Researcher: The surface this nanobody covers is a patch of loops and helices on an RES domain-containing protein from Owenweeksia hongkongensis.

The target sequence is: MKLYRITHPNHAYDISGMGAKLYGGRWNSEGKAVVYTASTISLAMLETMTHTDVEWLRKPFSLNILSIPDHLHIQKLTEDKLTSDWRNFPYSPSTVEYGDNWIDNRLTAILQVPSAVNSFESNFLLNPLHPDFYQIKVEEVKEIKFDLRLVL

The starting binder is: QVQLQESGGGLVQAGGSLRLSCAASERLDDNWIVGWFRQAPGREREFLAQIAFSDDRTYYAESVKDRTTISRDNAKNTVYLEMNNLNADDTGIYFCAAVDLESPPVEGGNAYWGQGTQVTVSS

Backbone model:
């Protein structure tokens, strides 16, 4: 299975989870290392647009293509189990707490979650603390640019 | 709703062994992962071991992997933790936890937890 993550070029190949650890996110508190990935390249681009100032979107980014071995277990959280405010910004405590607990209990390396950006697709969280994490590889990195009409 | 019951705790001599059981209230199918954790007084809960029901694949925390075995008995619907060469640092409450990969609970921090069983290691 392939997953997709867009980074600044200086952080190409970086799957440490340091960005999420420093700033928090929808599914983690500050201090919790976790890697956010998308199921598709287009979803990764949309997710990047929600977190990046428009002036920075005019610069090239790195598309990190991750390979996930088929035998790795994926824990699946579906939207019907979430509170009605789960899409909120600032982030709902319910999604942050769920992610924090998943990171800490380490029962799975991969958590599939609904995307707040596109409810028909999923994001995948990767836990660097899980023993299976070492099997997840950045297979390839490519330059990616946003179409200028998207960043006006 | 799955309920988990730990047993097999108690007082153990240093250098001794323990064998803990985690019995599930209903049959767990191949979608399940069961793990063992412990919590010493004043410390955070620590992962020890897990077993995946789909393929019986096991993982162990580095700190205990040399002396720890996780296993299961499907007929008894039970997961076991065996640990040898105990020392005082092994004292704490031992918990089992289970997750259904396709339908994880929202409550209980995305897993079903047992009540815990106390293990006390004396010198």
């Amino acid at each position: 299975m392939k997953l997709y993550r867009i980074t600044h070029p200086n952080h190409a190949y970086d799957i440490s989870g340091m960005g999420a650890k420093l700033y928090g996110g929808r599914w983690n508190s500050e201090g919790k290392a976790v890697v956010y990935t998308a199921s598709t390249i287009s979803l990764a681009m949309l997710e990047t647009m929600t977190h990046t100032d428009v002036e920075w979107l005019r610069k090239p980014f790195s598309l990190n293509i991750l390979s996930i071995p088929d035998h790795l277990h994926i824990q699946k959280l579906t939207e019907d189990k979430l509170t009605s405010d789960w899409r909120n910004f600032p982030y709902s405590p319910s999604t942050v707490e769920y992610g924090d607990n998943w990171i800490d209990n380490r029962l799975t390396a991969i958590l599939q979650v609904p995307s707040a950006v596109n409810s028909f697709e999923s994001n995948f969280l990767l836990n660097p603390l899980h023993p299976d994490f070492y099997q997840i590889k950045v297979e390839e990195v490519k330059e990616i640019k946003f179409d200028l009409r998207l960043v006006l | 709703q799955v309920q988990l019951q730990e047993s097999g705790g108690g007082l153990v001599q240093a250098g001794g062994s323990l064998r803990l059981s985690c019995a599930a209230s209903e049959r767990l199918d191949d979608n399940w992962i069961v793990g063992w954790f412990r919590q010493a007084p004043g410390r955070e809960r620590e992962f020890l071991a897990q077993i995946a029901f789909s393929d019986d694949r096991t993982y162990y925390a580095e700190s205990v992997k040399d002396r720890t075995t996780i296993s299961r008995d499907n007929a008894k619907n039970t997961v076991y933790l065996e640990m040898n060469n105990l020392n005082a640092d092994d004292t704490g409450i031992y918990f089992c936890a289970a997750v259904d990969l396709e339908s994880p609970p929202v409550e209980g921090g995305n897993a079903y937890w047992g009540q815990g069983t106390q293990v006390t290691v004396s010198s």

Modeller: Whether a mutation strengthens, weakens or preserves binding is computed rather than measured, as are the structures. Numbering runs sequentially along each chain, without an antibody scheme.

Researcher: What happens when the binder's Tyr59 and Leu101 both change to Gly?

Modeller: Tyr59 in CDR2 lies against target His130, Pro131 and Asp132, hydrogen-bonding to the aspartate. Leu101 in CDR3 rests on target His73 and Gln75 and pairs backbones with Lys76. The mutant is predicted to bind far worse, with no reliable placement. Glycine probably sacrifices packing and loosens the backbone.

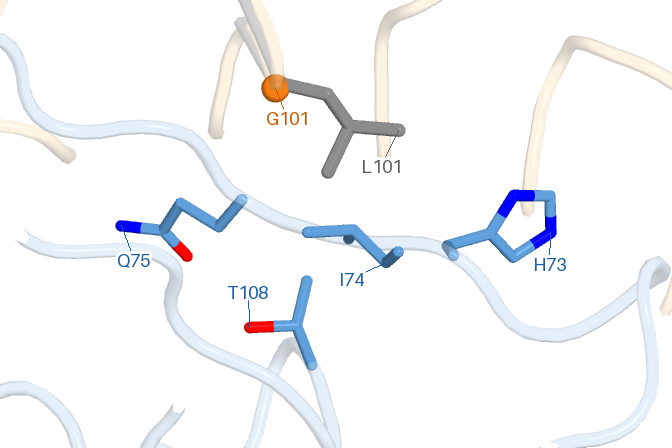
Leu101 to Gly, overlaid on the earlier pose near target His73 and Gln75, with the old side chain gray, the new residue orange and the target blue. Each close-up shows one of several predicted models, with close polar atoms joined by dashes; only those that persist from model to model count as bonds in the text.

Researcher: And Leu101 to Gly with Ala111 to Arg?

Modeller: Leu101 has those same contacts, while Ala111 in CDR3 grazes target Asn105 and Leu107. This pair comes out far behind in the prediction, its position uncertain. Losing leucine is the shared suspect, though neither mutant isolates it.

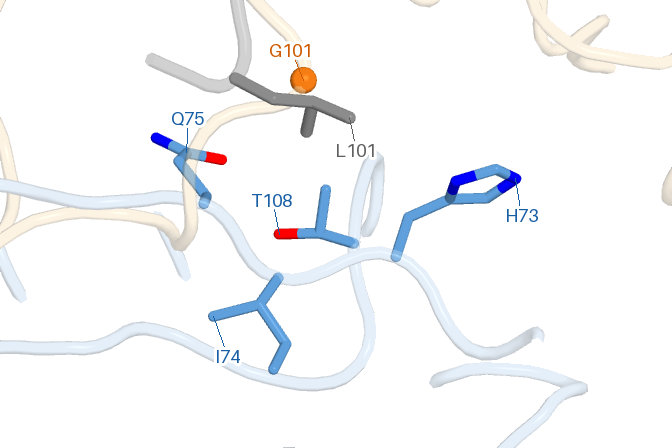
Leu101 to Gly, overlaid on the earlier pose beside target His73 and Gln75.

Researcher: What about Ile33 to Met with Arg57 to Pro?

Modeller: Ile33 in CDR1 contacts target His73. Arg57 in CDR2 bonds to the target's His71 backbone and forms a salt bridge with Asp132. Predicted binding falls sharply, and no dependable arrangement emerges. Proline may distort CDR2, or methionine may fit poorly.

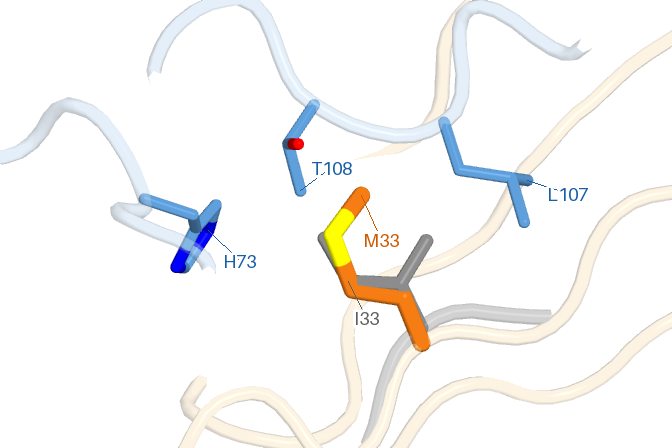
Ile33 to Met near target His73 and Leu107.

Researcher: Ala97 to Trp with Asn110 to Ser?

Modeller: In CDR3, Ala97 brushes target Leu107, while Asn110 meets target Tyr98 and Trp102 and hydrogen-bonds to Asn105. The pair is predicted to destabilize the complex greatly, leaving its geometry unclear. Tryptophan could be too large, or serine too short.

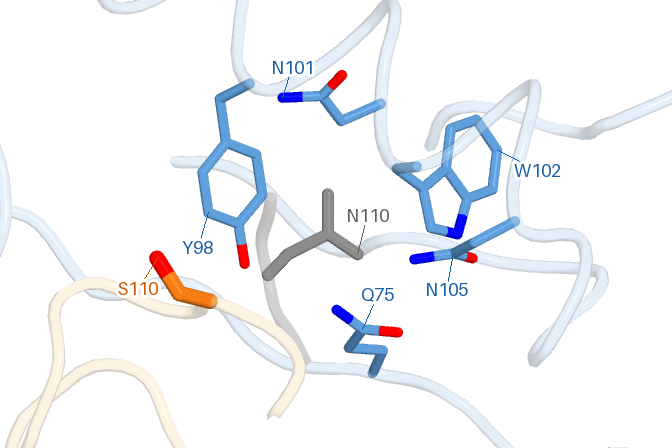
Asn110 to Ser, overlaid on the earlier pose near target Tyr98, Trp102 and Asn105.

Researcher: How about Asp55 to Ser with Leu101 to Tyr?

Modeller: Asp55 in CDR2 only skims target His73, which Leu101 leans against. The mutant is predicted to bind much worse and cannot be placed with confidence. An aromatic ring may not suit leucine's space.

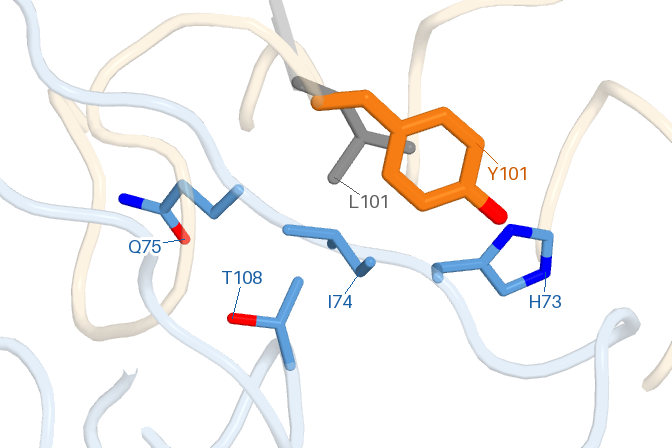
Leu101 to Tyr, overlaid on the earlier pose by target His73 and Gln75.

Researcher: Ile33 to Arg with Val106 to Ile?

Modeller: Ile33 sits against target His73, and Val106 in CDR3 has no lasting contact. The prediction puts this far behind, without a trustworthy pose. A long, charged side chain probably substitutes poorly for compact isoleucine.

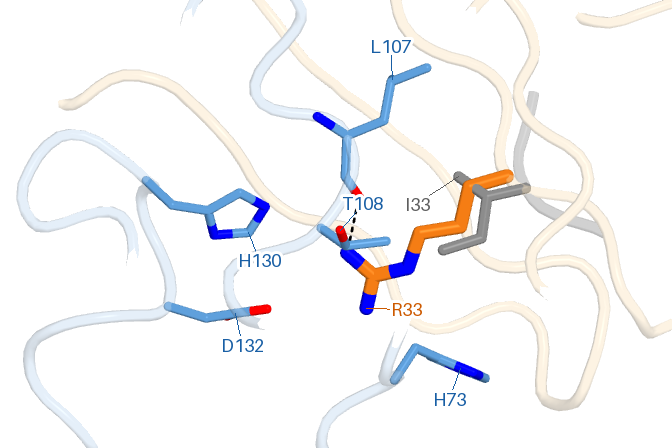
Ile33 to Arg near target His73, Leu107 and Asp132.

Researcher: What of Arg57 to Lys with Thr58 to Ile?

Modeller: Arg57 engages target His71 and Asp132, while its neighbor makes no consistent contact. This mutant is predicted to bind better and becomes the best design so far, carrying both mutations forward. Lys57 merely grazes target His73, but binder Asp55 gains a hydrogen bond to that histidine. CDR2 may settle more favorably, although the contacts do not clearly explain the gain.

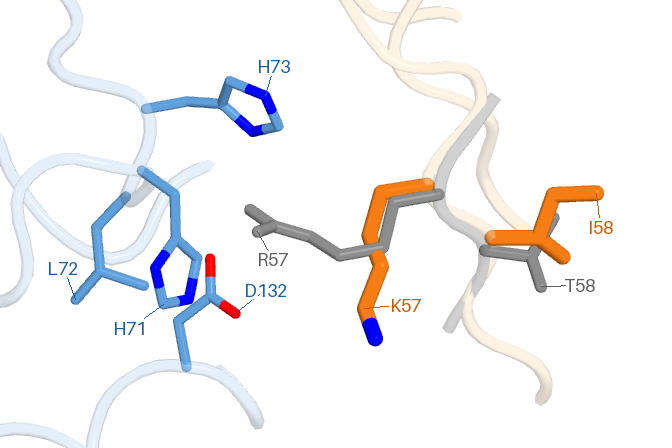
Arg57 to Lys and Thr58 to Ile near target His71, His73 and Asp132.

Researcher: On that background, Tyr59 to Lys with Gly109 to Tyr?

Modeller: Tyr59 covers target His130 through Asp132, and Gly109 in CDR3 brushes target Tyr98 and Asn101. Predicted binding is far worse. Lys59 forms a salt bridge with target Asp132 but leaves His130 and Pro131. Tyr109 meets target Asn101 and bonds through its backbone to Asn105. These additions perhaps cannot replace the broad packing of the ring at 59.

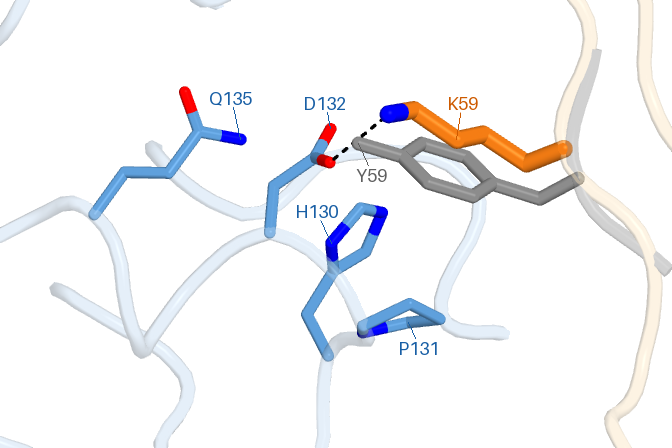
Tyr59 to Lys beside target His130, Pro131 and Asp132.

Researcher: Gln50 to Leu with Ala97 to Ile?

Modeller: Gln50 in CDR2 rests on target Leu107 and hydrogen-bonds to its backbone and to His130. Ala97 scarcely reaches that leucine. The mutant falls far behind in the prediction, with no settled placement. Leucine cannot supply glutamine's side-chain hydrogen bonds, a plausible cause.

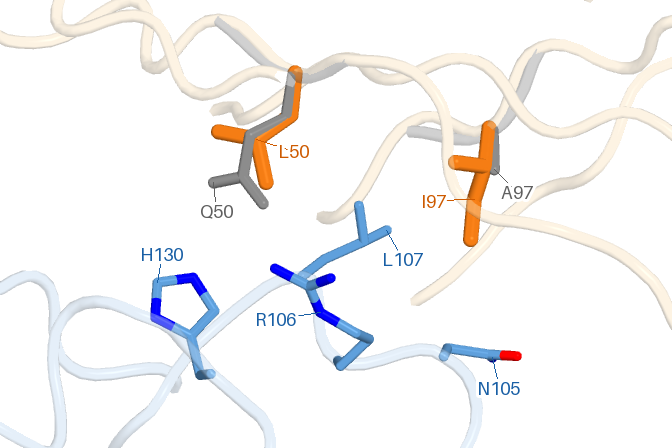
Gln50 to Leu and Ala97 to Ile, overlaid on the earlier pose near target Leu107 and His130.

Researcher: Suppose Leu101 and Pro104 both change to Phe?

Modeller: Leu101 pairs backbones with target Lys76, and Pro104 in CDR3 lies against target Leu77 and Lys81. The changes are predicted to destabilize the complex strongly. Phe101 contacts target His73, Ile74 and Thr108 but loses the backbone bond, while Phe104 meets target Gln75 through Leu77. The rings may push CDR3 out of register.

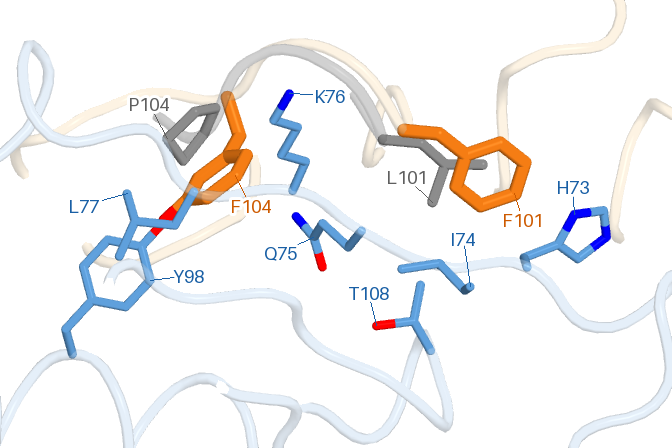
Leu101 to Phe and Pro104 to Phe along target His73 through Leu77.

Researcher: Gln50 to Val with Ala52 to Gln?

Modeller: Gln50 bonds to target Leu107 and His130, and nearby Ala52 lightly touches target His73. This is predicted to bind much worse. Val50 keeps only the packing against Leu107, while Gln52 hydrogen-bonds to His73 and binder Asp55 stops doing so. New bonds here and elsewhere apparently do not repay the losses.

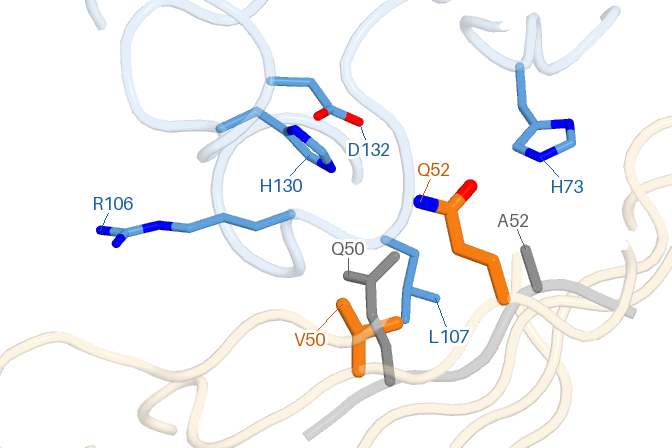
Gln50 to Val and Ala52 to Gln near target His73, Leu107 and His130.

Researcher: And Leu101 to Lys with Pro105 to Val?

Modeller: Leu101 rests on target His73 and Gln75, while Pro105 in CDR3 skims target Tyr98. The prediction leaves this far behind. Lys101 retains the backbone pairing and hydrogen-bonds to target His73, but loses Gln75. Val105 reaches target Lys81. A charge may be costly in leucine's place.

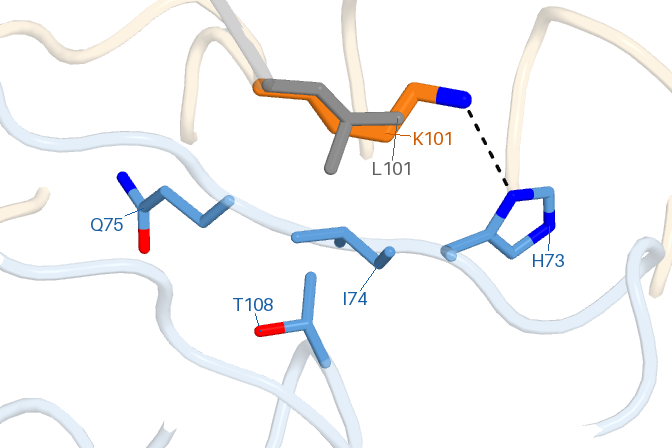
Leu101 to Lys beside target His73 and Gln75.

Researcher: Ile33 to Ser with Gln50 to Tyr?

Modeller: Ile33 contacts target His73, and Gln50 links target Leu107 and His130. Predicted binding drops steeply, and the pose is uncertain. Serine offers less packing, and tyrosine probably cannot reproduce glutamine's bonding geometry.

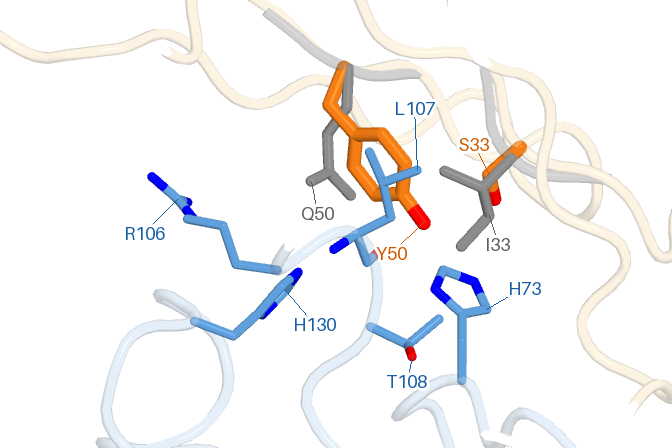
Gln50 to Tyr and Ile33 to Ser, overlaid on the earlier pose near target His73, Leu107 and His130.

Researcher: What about Trp32 to Tyr with Pro104 to Gly?

Modeller: Trp32 in CDR1 has no persistent contact, whereas Pro104 meets target Leu77 and Lys81. The pair comes out ahead in the prediction, and both mutations join the best design so far. Tyr32 stays off the interface, Gly104 grazes target Lys76 and Lys81, and binder Glu102 gains a salt bridge with that Lys76. Added flexibility may permit this pairing.

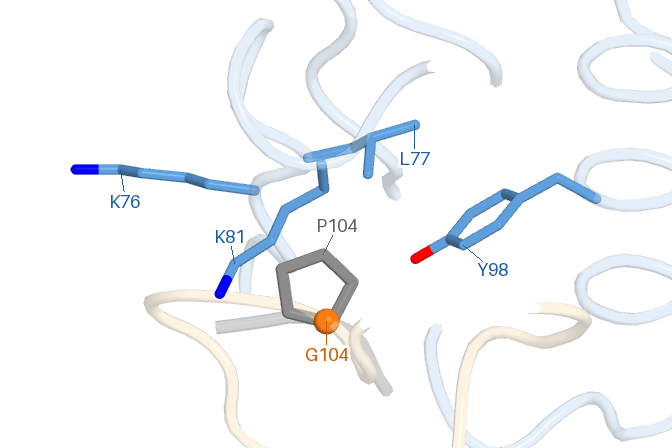
Pro104 to Gly near target Lys76, Leu77 and Lys81.

Researcher: Leu101 to Ile with Ser103 to Ala?

Modeller: Leu101 still engages target His73, Gln75 and Lys76, and Ser103 brushes target Lys76 and Lys81. Predicted binding is about level, so neither mutation is kept. Ile101 preserves the Gln75 contact and backbone pairing, Ala103 remains peripheral, and binder Pro105 gains packing against target Leu77, Lys81 and Tyr98. A similarly sized aliphatic residue seems tolerable at 101.

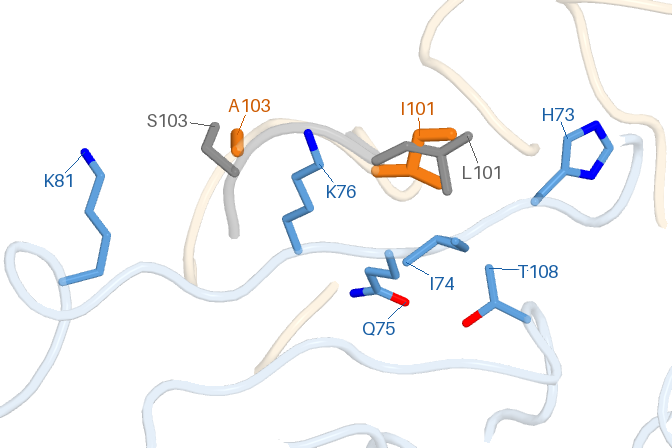
Leu101 to Ile and Ser103 to Ala near target Gln75, Lys76 and Lys81.

Researcher: Gly104 to Ser with Val106 to Thr?

Modeller: Both old residues lightly touch target Lys81, and Gly104 also skims Lys76. These mutations are predicted to stabilize the complex, and both are kept. Ser104 nestles against target Lys81 and Tyr98, hydrogen-bonding to the tyrosine, while Thr106 remains marginal. Binder Gln50 regains its bond to target His130, and binder Asn110 reaches target Asn101. Serine's small hydroxyl side chain may anchor the loop, though its effect is not isolated.

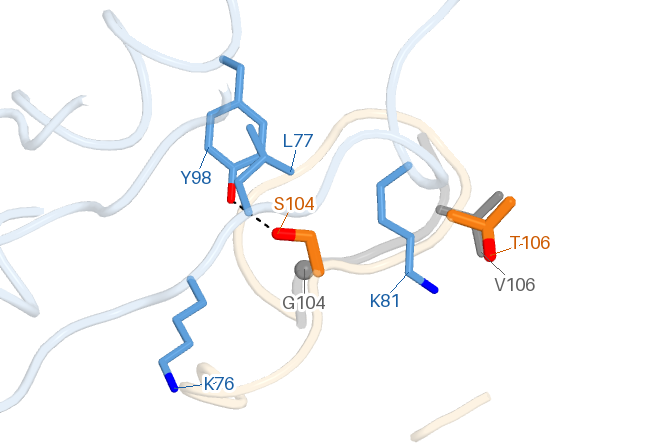
Gly104 to Ser and Val106 to Thr near target Lys81 and Tyr98.

Researcher: Ser54 to Trp with Gly109 to Arg?

Modeller: Ser54 in CDR2 hydrogen-bonds to target His73, and Gly109 grazes target Tyr98. The mutant is predicted to bind far worse. Trp54 lies against His73 without bonding, and Arg109 makes little contact. Binder Asp55 and Gln50 lose their bonds to the target histidines, suggesting that bulk disturbs this polar network.

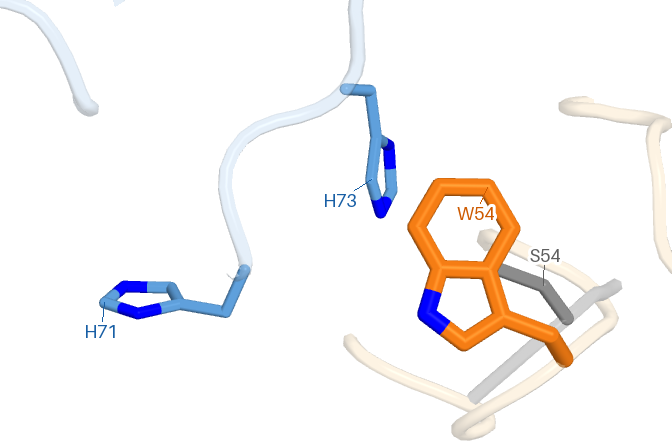
Ser54 to Trp beside target His71 and His73.

Researcher: Which design is best overall?

Modeller: It carries Trp32 to Tyr, Arg57 to Lys, Thr58 to Ile, Pro104 to Ser and Val106 to Thr. It is predicted to bind far better than the start, with a confidently modelled interface.

Its sequence is: QVQLQESGGGLVQAGGSLRLSCAASERLDDNYIVGWFRQAPGREREFLAQIAFSDDKIYYAESVKDRTTISRDNAKNTVYLEMNNLNADDTGIYFCAAVDLESSPTEGGNAYWGQGTQVTVSS

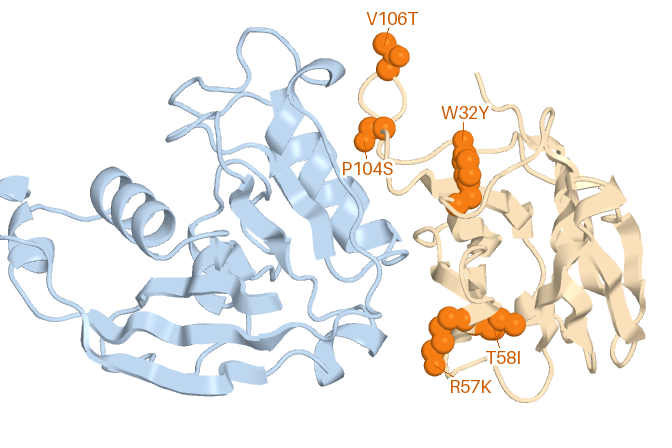
The final complex, with the target pale blue, the binder pale orange and side chains differing from the start as orange spheres.

Researcher: What does this target want from a binder?

Modeller: The predictions favor surrounding target Leu107 with the binder's hydrophobic Phe37, Phe47 and Val99, with Gln50 supplying hydrogen bonds. Target His73 suits binder Ile33 alongside small, polar Ser54 and Asp55, while target His130 through Asp132 suits an aromatic Tyr59. In the binder's CDR3, they favor leucine or isoleucine at 101 with its backbone pairing intact, a small residue such as serine at 104, and Asn110 bonding to target Gln75 and Asn105.

They argue against replacing binder Ile33, Gln50 or Tyr59, putting glycine, lysine or aromatics at 101, and adding bulk at 54, 97, 104 or 109. Because the mutations come in pairs, each single-position preference remains an inference.